A lone histidine sits among the arginines and lysines of this site on the bacterial ribonuclease P protein component. It belongs to a set of strands that also expose hydrophobic side chains, with helices and loops completing the surface.

The target sequence: MKSAPRPDRILPSRESYAFPKSLRLLKRAEFVNLKSSRRRFHTDHFILVFKSNELGTQRLGLSVSKRTGSAVRRNRMKRLLRECFRLHRPEFPAGCDTLIIGKRFEPCINLRLVEQEIESIIVSAQ

The starting binder, a nanobody of 119 residues: QVQLVESGGGLVQPGGSLRLSCAASGSTFSTLEMGWYRQAPGEQRESVASMTDVGQIKYADSVKGRFTISRDNAKNTVALQMNSLKPEDTAVYYCHAGVWEDGEWDHYWGQGTQVTVSS

In silico complex, binder last:
């Protein structure tokens, strides 16, 4: 007699759809590779760096400065950036690693501001 | 660490011109952004012009068409040509450098140079 898989063995669809760990950049070696990229674009609050990868997927790395914000503020910024990536993933360059660097951190930053700054860059970087 | 050395401020009459210059030295990490901020007495410091190491330029609306920023990435220098100066341009002008180092974004500032536009 075989047992059927229970539904609780299926991972939440949001994690598998939106932003699984396999789409996140490893910090050390991948960070060094991205520093060599000339595909860098500045906004008021961010720098976006793109580099083609051999994975055929889009990955996201985040560098949010410890010097300009509390842990709470930095974690909020990371959540906003990940949400922007998830919502606008088709607009990010295909087959590329994307690094987003936070140049400064202000309390007024919200998802709309992040989307405005990031979207103009990712569309033009196609 | 980055050290900024600036020059070019002074007194000028309305309609005149000045050229500010700034050189960055120090750390071997790339300076990814250089530019100019200004601060008038009793006001907040504001961005005037900036240029990135890949040539992206921004100007404050109040200076567009009058000020021109240029940058030499090999020498890590930035200049601001200021034409058609007005009394409201009177301020201390600060050279600024944005440097990305060890996963952190750092800001470096010059000592400031006074620009005074007065008849």
């Amino acid at each position: 007699m075989k047992s059927a898989p229970r539904p609780d063995r299926i991972l939440p669809s949001r994690e598998s759809y939106a932003f699984p760990k396999s789409l996140r950049l490893l910090k050390r070696a991948e960070f060094v590779n991205l520093k060599s990229s000339r595909r860098r674009f500045h906004t008021d609050h961010f720098i976006l760096v793109f580099k083609s990868n051999e994975l055929g997927t889009q990955r996201l790395g985040l560098s949010v400065s410890k010097r300009t914000g509390s842990a709470v503020r930095r974690n909020r910024m990371k959540r906003l950036l990940r949400e922007c990536f998830r919502l606008h993933r088709p607009e990010f360059p295909a087959g590329c690693d994307t690094l987003i660097i936070g140049k400064r951190f202000e309390p007024c930053i919200n998802l709309r501001l992040v989307e405005q700054e990031i979207e103009s860059i990712i569309v033009s970087a196609q | 660490q980055v050290q900024l050395v600036e020059s070019g401020g002074g007194l000028v009459q309305p309609g005149g011109s000045l050229r500010l210059s700034c050189a960055a030295s120090g750390s071997t990490f790339s300076t990814l952004e250089m530019g100019w901020y200004r601060q008038a007495p009793g006001e907040q410091r504001e961005s005037v012009a900036s240029m990135t190491d890949v040539g992206q330029i921004k100007y404050a609306d109040s200076v567009k068409g009058r000020f021109t920023i240029s940058r030499d990435n090999a020498k890590n220098t930035v200049a601001l040509q200021m034409n058609s100066l007005k009394p409201e341009d009177t301020a201390v002008y600060y050279c600024h450098a944005g440097v990305w180092e060890d996963g952190e974004w750092d800001h470096y500032w010059g000592q400031g140079t006074q620009v005074t536009v007065s008849s």

Nothing here is measured: all structures and effects on binding are computed predictions. Numbering runs sequentially along each chain and follows no antibody scheme.

At the start, the binder's CDR1 and CDR2 loops make salt bridges with target Arg40, Asp44 and Lys103, and CDR2 rests against the histidine, target His42. CDR3 lays Trp100 and Trp105 on the hydrophobic strand residues. Each mutant is built on the running best, initially this design, and compared with it.

## Mutant 1: Phe29Glu/Asp53Lys/Asp106Asn

Binder Phe29 only grazes target Lys35, while Asp53 and Asp106 form salt bridges with target Arg40 and Arg67, respectively. Predicted affinity decreases, and no reliable pose emerges. Reversing one charge and neutralizing another, both opposite arginines, is the likely cost, though the three edits cannot be separated.

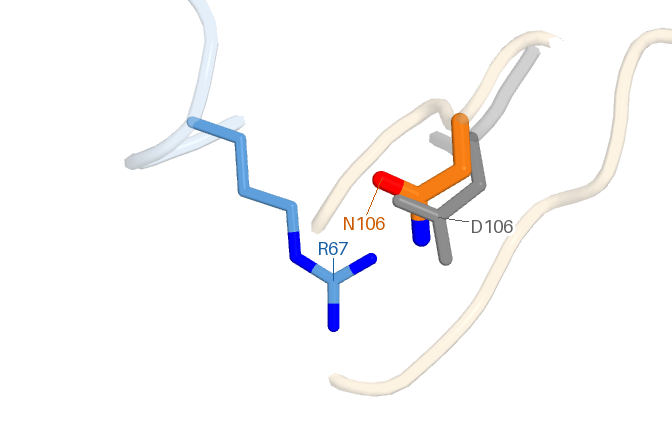
Asp106Asn is overlaid on the earlier pose beside target Arg67, with the old side chain gray, the new one orange and the target blue. Dashes in these pictures mark polar contacts in a single prediction; the text goes by what most predictions agree on, which may be fewer bonds.

## Mutant 2: Thr52Ser/Lys58Tyr/Trp105Tyr

In CDR2, Thr52 touches target His42 and Lys58 pairs with target Asp44. Binder Trp105 lies against target Ile47 and Lys103, hydrogen bonding to the latter's backbone. The combination decreases predicted affinity. Its binding mode is uncertain, but tyrosine cannot replace lysine's charge, which may contribute.

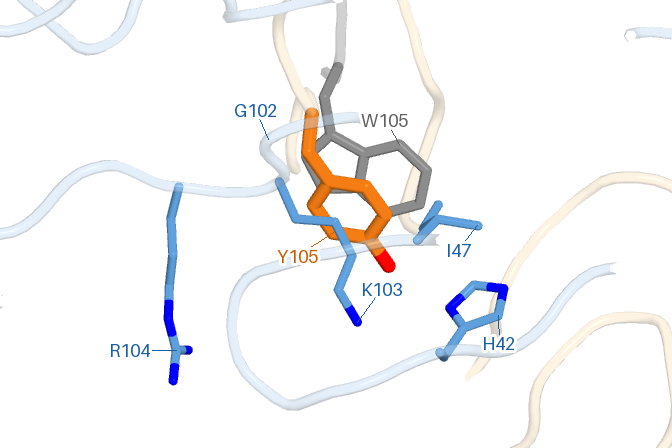
Trp105Tyr is superimposed on the earlier pose near target His42, Ile47 and Lys103.

## Mutant 3: Glu33Lys/Val54Ala/Gly103Arg

Binder Glu33 forms a salt bridge with target Lys103, Val54 brushes target Arg38 and Arg40, and the backbone of binder Gly103 bonds to target Ser63. Here predicted affinity decreases. The binder cannot be placed with confidence; plausibly, this basic surface repels the added positive charges.

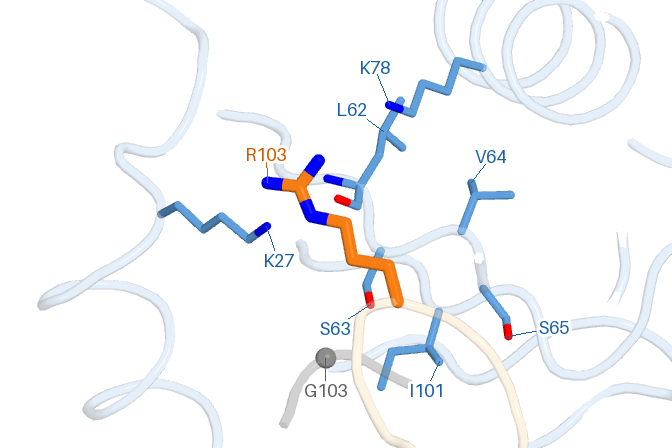
Gly103Arg is laid onto the earlier pose near target Lys27, Ser63 and Lys78.

## Mutant 4: Asp53Glu/Gln56Met/Glu104Gln

Binder Asp53 pairs with target Arg40, Gln56 contacts target His42 and bonds to its backbone, and Glu104 hydrogen bonds to target Ser65. The result is a decrease in predicted affinity, with no dependable structure. Methionine cannot reproduce glutamine's hydrogen bonding, although lengthening one acid or neutralizing the other could matter too.

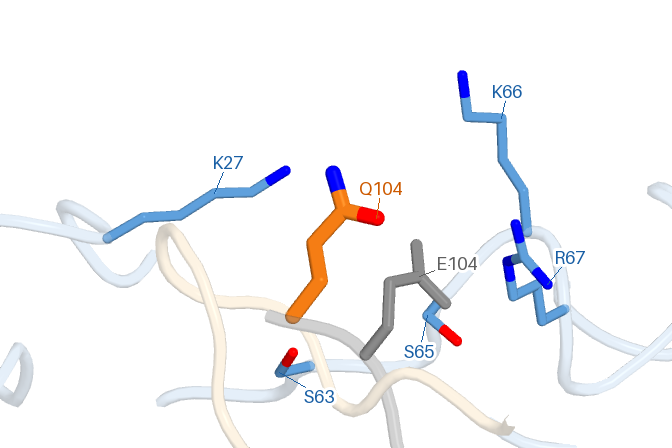
Glu104Gln appears with target Ser65, Lys66 and Arg67.

## Mutant 5: Lys58Asn

This edit replaces the CDR2 lysine that pairs with target Asp44. Predicted affinity decreases and the pose becomes uncertain. Asparagine is shorter and neutral, so losing the salt bridge is the probable reason. Even a mostly basic site can favor a positive binder residue opposite its one acid.

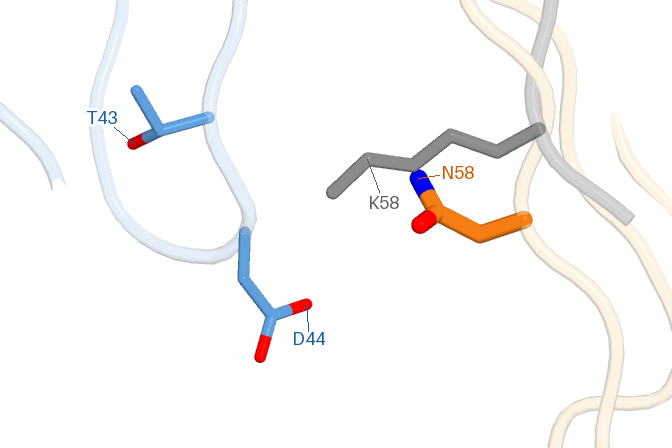
Lys58Asn is shown beside target Thr43 and Asp44.

## Mutant 6: Thr52Ser/Gly103Leu

Binder Thr52 rests on target His42, and binder Gly103 offers only a backbone hydrogen bond to target Ser63. Predicted affinity increases, and both edits enter the running best.

Both contacts survive, and the new leucine reaches target Phe31. Binder Glu33 now touches and hydrogen bonds to target His42, while Val54 settles against target Arg38. Covering an exposed aromatic ring with leucine is a plausible benefit, but the smaller serine may also help its neighbors fit around the histidine.

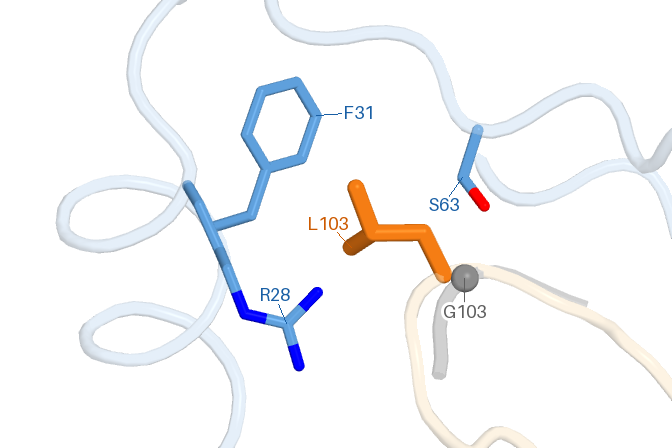
Gly103Leu is drawn with target Arg28, Phe31 and Ser63.

## Mutant 7: Glu33Leu

Glu33 in CDR1 now serves two target residues, hydrogen bonding to His42 and pairing with Lys103. With leucine there, predicted affinity decreases sharply. No trustworthy pose remains, probably because a hydrocarbon side chain can supply neither polar interaction.

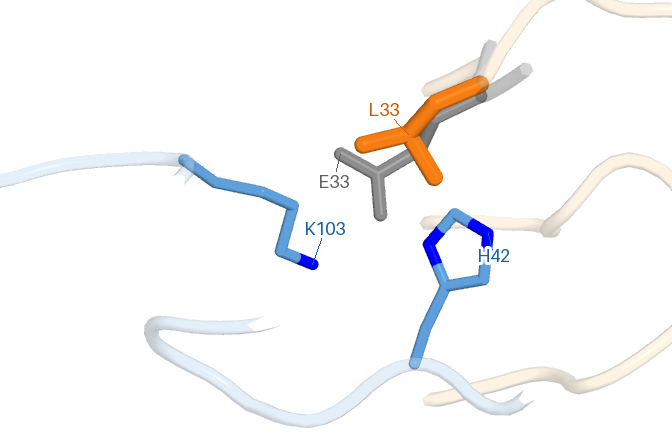
Glu33Leu is overlaid on the earlier pose with target His42 and Lys103.

## Mutant 8: Leu32Phe/Ser52Asn

Binder Leu32 leans on target Arg40, and Ser52 on target His42. A large decrease in predicted affinity follows. Both new residues keep those partners, the phenylalanine adds target Ile47, and binder Asp53 gains a hydrogen bond to target His42. However, binder Gln56 loses its bond to that histidine's backbone, and Val54 leaves target Arg38. The bulkier side chains may displace CDR2, so new contacts need not mean a better fit.

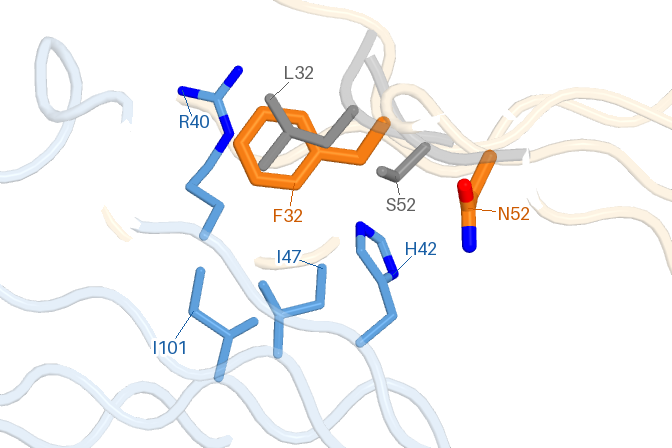
Leu32Phe/Ser52Asn appears among target Arg40, His42 and Ile47.

## Mutant 9: Asp53Thr/Asp102Asn

Binder Asp53 pairs with target Arg40 and bonds through its backbone to target Arg38, while binder Asp102 pairs with target Arg28. Predicted affinity decreases greatly, leaving the arrangement unresolved. Each edit removes an arginine's counter-charge, which likely explains their joint effect.

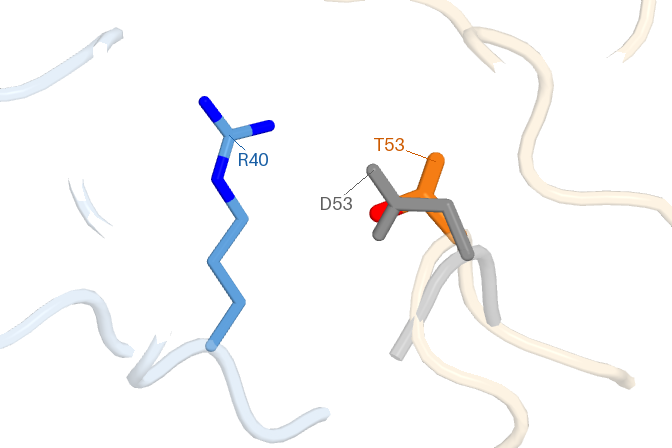
Asp53Thr is shown next to target Arg40.

## Mutant 10: Glu33Leu/Ser52Gly/Glu104Gln

Binder Glu33 engages target His42 and Lys103, Ser52 touches the same histidine, and Glu104 bonds to target Ser65 and the backbone of target Lys66. There is a steep decrease in predicted affinity, without a credible pose. Glu33Leu is very costly alone, so this mutant says little about the other edits.

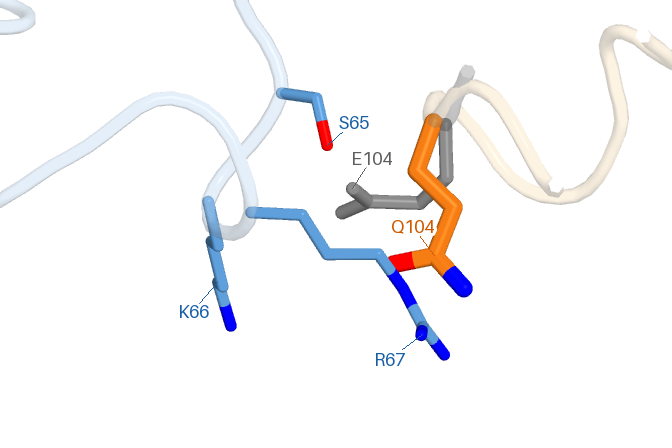
Glu104Gln is laid onto the earlier pose beside target Ser65, Lys66 and Arg67.

## Mutant 11: Leu32Glu/Glu33Asp/Leu103Ile

In CDR1, Leu32 contacts target Arg40 and Glu33 links target His42 and Lys103. Binder Leu103 covers target Phe31, its backbone bonding to target Ser63. Predicted affinity decreases markedly, and the new contacts cannot be assigned. Aspartate may be too short, isoleucine's branching may strain the loop, or position 32 may resist a charge.

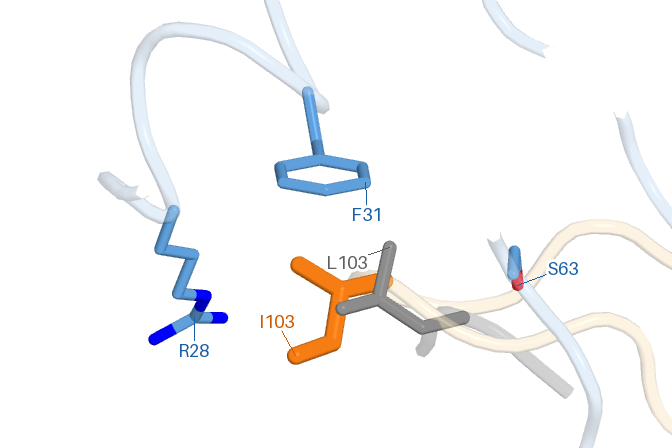
Leu103Ile is drawn beside target Arg28, Phe31 and Ser63.

## Mutant 12: Trp100His/Leu103His

Binder Trp100 spans target Lys35, Ser63, Leu99 and Ile101 and hydrogen bonds to the serine. Binder Leu103 meets target Phe31 and Ser63. The two histidines strongly decrease predicted affinity and yield no settled pose. Their polar rings probably cover this hydrophobic patch less well than tryptophan and leucine.

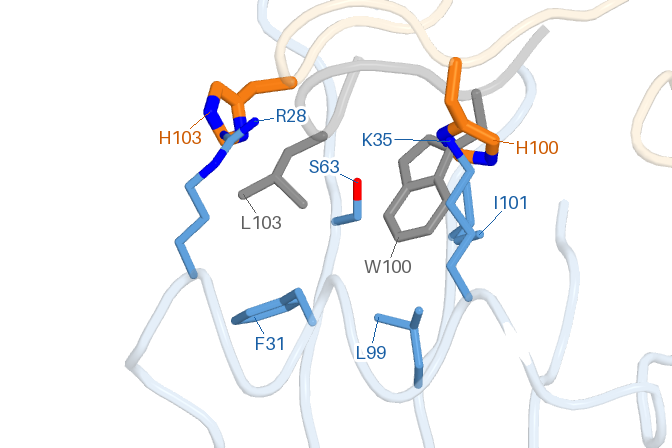
Trp100His/Leu103His is superimposed on the earlier pose near target Phe31, Lys35, Leu99 and Ile101.

## Mutant 13: Val54Leu

Val54 in CDR2 lies against target Arg38 and Arg40. This edit increases predicted affinity and joins the running best. Leucine touches the same arginines, while binder Glu104 loses its hydrogen bond to target Ser65. The contacts alone do not explain the gain; perhaps the longer side chain covers more of the arginines' hydrocarbon stems.

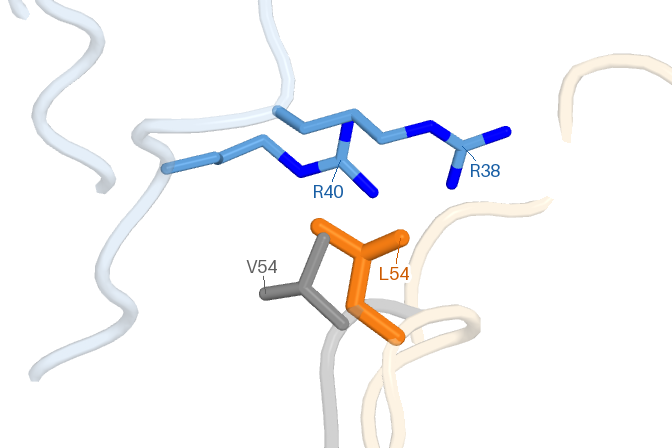
Val54Leu appears with target Arg38 and Arg40.

## Mutant 14: Leu54Ile/Trp105Phe

Binder Leu54 rests on target Arg38 and Arg40. Binder Trp105 covers target Ile47, Ile101 and Lys103, and its backbone bonds to target Ser65. Predicted affinity decreases steeply, with no clear placement of the binder. Both edits preserve hydrophobic character, suggesting a problem of shape or size.

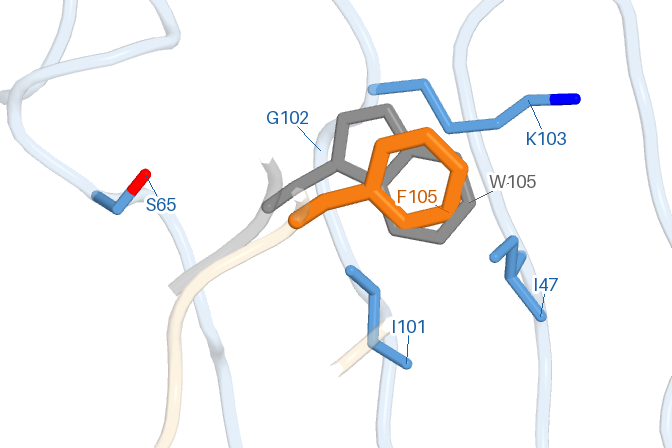
Trp105Phe is shown among target Ile47, Ile101 and Lys103.

## Mutant 15: Glu33Ser/Ser52His/Asp53Ser

Binder Glu33 and Ser52 both touch target His42, and binder Glu33 and Asp53 pair with target Lys103 and Arg40, respectively. Together the edits bring a large decrease in predicted affinity. The geometry is uncertain, but the serines cannot form salt bridges, and the added ring may crowd the target's histidine.

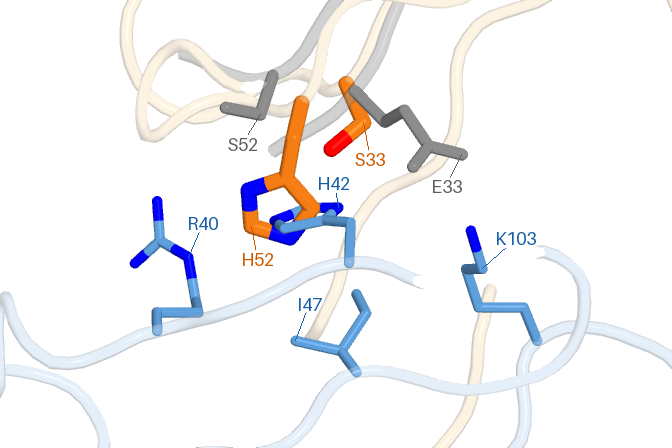
Glu33Ser/Ser52His is overlaid on the earlier pose near target Arg40, His42 and Lys103.

## Mutant 16: Trp105Phe

Now only binder Trp105 changes, the residue lying across target Ile47, Ile101 and Lys103. Predicted affinity decreases sharply. Phenylalanine retains target Ile47 and Lys103 but loses target Ile101 and the backbone bond to target Ser65. Binder Trp100 trades target Ser63 for target Arg40, which binder Leu32 releases. In this background, the smaller ring appears to unsettle the surrounding packing.

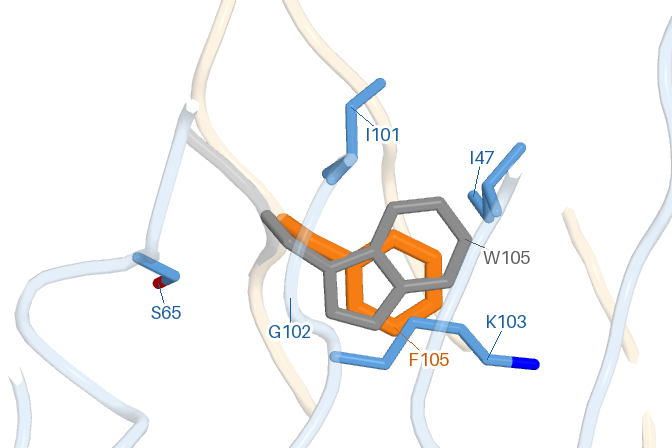
Trp105Phe is drawn with target Ile47, Ser65, Ile101 and Lys103.

## Mutant 17: Thr31Ile/Trp105Phe/Asp106Tyr

Binder Thr31 has no persistent target contact, Trp105 covers target Ile47, Ile101 and Lys103, and binder Asp106 pairs with target Arg67. Predicted affinity increases, so all three edits pass into the running best.

Binder Ile31 still lacks a steady partner, Phe105 keeps the tryptophan's packing partners without its backbone bond, and Tyr106 lies against target Arg67. Binder Leu32 moves from target Arg40 to target Ile47, framework Tyr37 hydrogen bonds to target Arg104, and binder Glu104 regains target Ser65.

Since Trp105Phe alone is unfavorable, one or both accompanying edits must compensate. The new tyrosine is a reasonable candidate, because aromatic rings sit well against arginine's flat, charged end, but an indirect effect of the isoleucine remains possible.

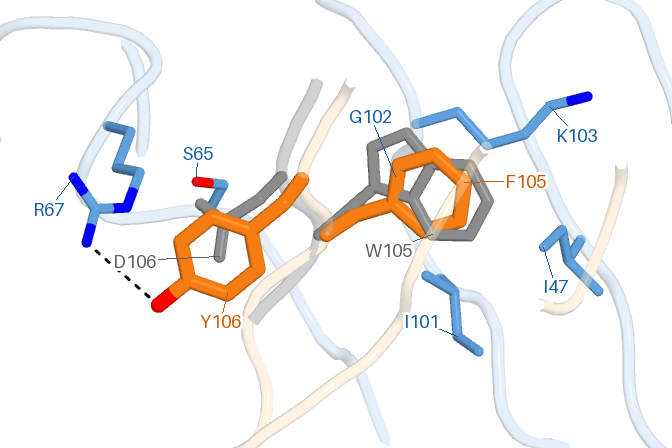
Trp105Phe/Asp106Tyr appears with target Ile47, Arg67, Ile101 and Lys103.

## Mutant 18: Lys58Phe/Asp102Gln/Phe105Trp

Binder Lys58 and Asp102 form salt bridges with target Asp44 and Arg28, while binder Phe105 contacts target Ile47, Ile101 and Lys103. Predicted affinity decreases. The restored tryptophan keeps those partners, but binder Phe58 merely rests on target Asp44 and Gln102 hardly reaches target Arg28. Binder Leu32 returns from target Ile47 to target Arg40. The missing salt bridges are the likeliest cause, although the tryptophan's effect is not isolated.

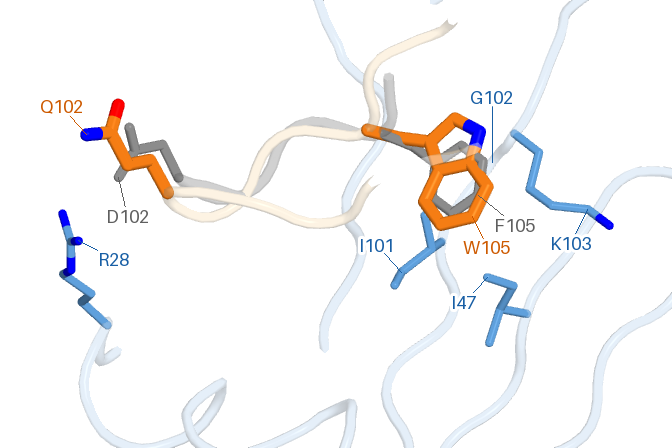
Asp102Gln/Phe105Trp is shown with target Arg28, Ile47, Ile101 and Lys103.

## The resulting design

The overall best is mutant 17, carrying Thr31Ile/Thr52Ser/Val54Leu/Gly103Leu/Trp105Phe/Asp106Tyr. Its predicted affinity is far higher than that of the starting design, and its interface is modelled with confidence.

Its sequence: QVQLVESGGGLVQPGGSLRLSCAASGSTFSILEMGWYRQAPGEQRESVASMSDLGQIKYADSVKGRFTISRDNAKNTVALQMNSLKPEDTAVYYCHAGVWEDLEFYHYWGQGTQVTVSS

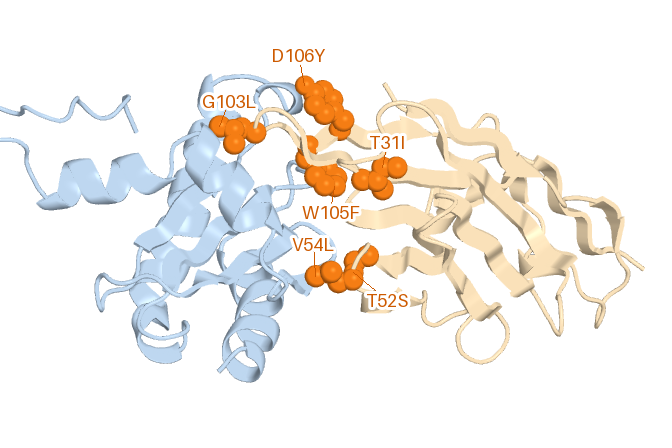
The whole final complex shows the target in pale blue and the binder in pale orange, with side chains that differ from the start as orange spheres.

## What this target wants

The predictions favor a hydrophobic center supplied mainly by CDR3. Binder Trp100 and Leu103 share target Phe31, with the tryptophan extending to target Leu99 and Ile101. An aromatic residue at binder position 105 covers target Ile47 and Ile101, with phenylalanine favored only alongside Thr31Ile/Asp106Tyr. Target arginines can serve as packing surfaces too, as they do for binder Leu54 and Tyr106.

Around that center, the predictions favor matched charges: binder Glu33, Asp53 and Asp102 opposite target Lys103, Arg40 and Arg28, and binder Lys58 opposite target Asp44. Single edits support Glu33 and Lys58, whereas the case for the other two rests on combinations. Target His42 appears to suit a small residue at binder position 52, with hydrogen bonds from binder Glu33 and Gln56.

The predictions argue against adding positive charge opposite basic residues, removing salt bridges without a good replacement contact, crowding the target's histidine, and putting polar rings on the hydrophobic patch.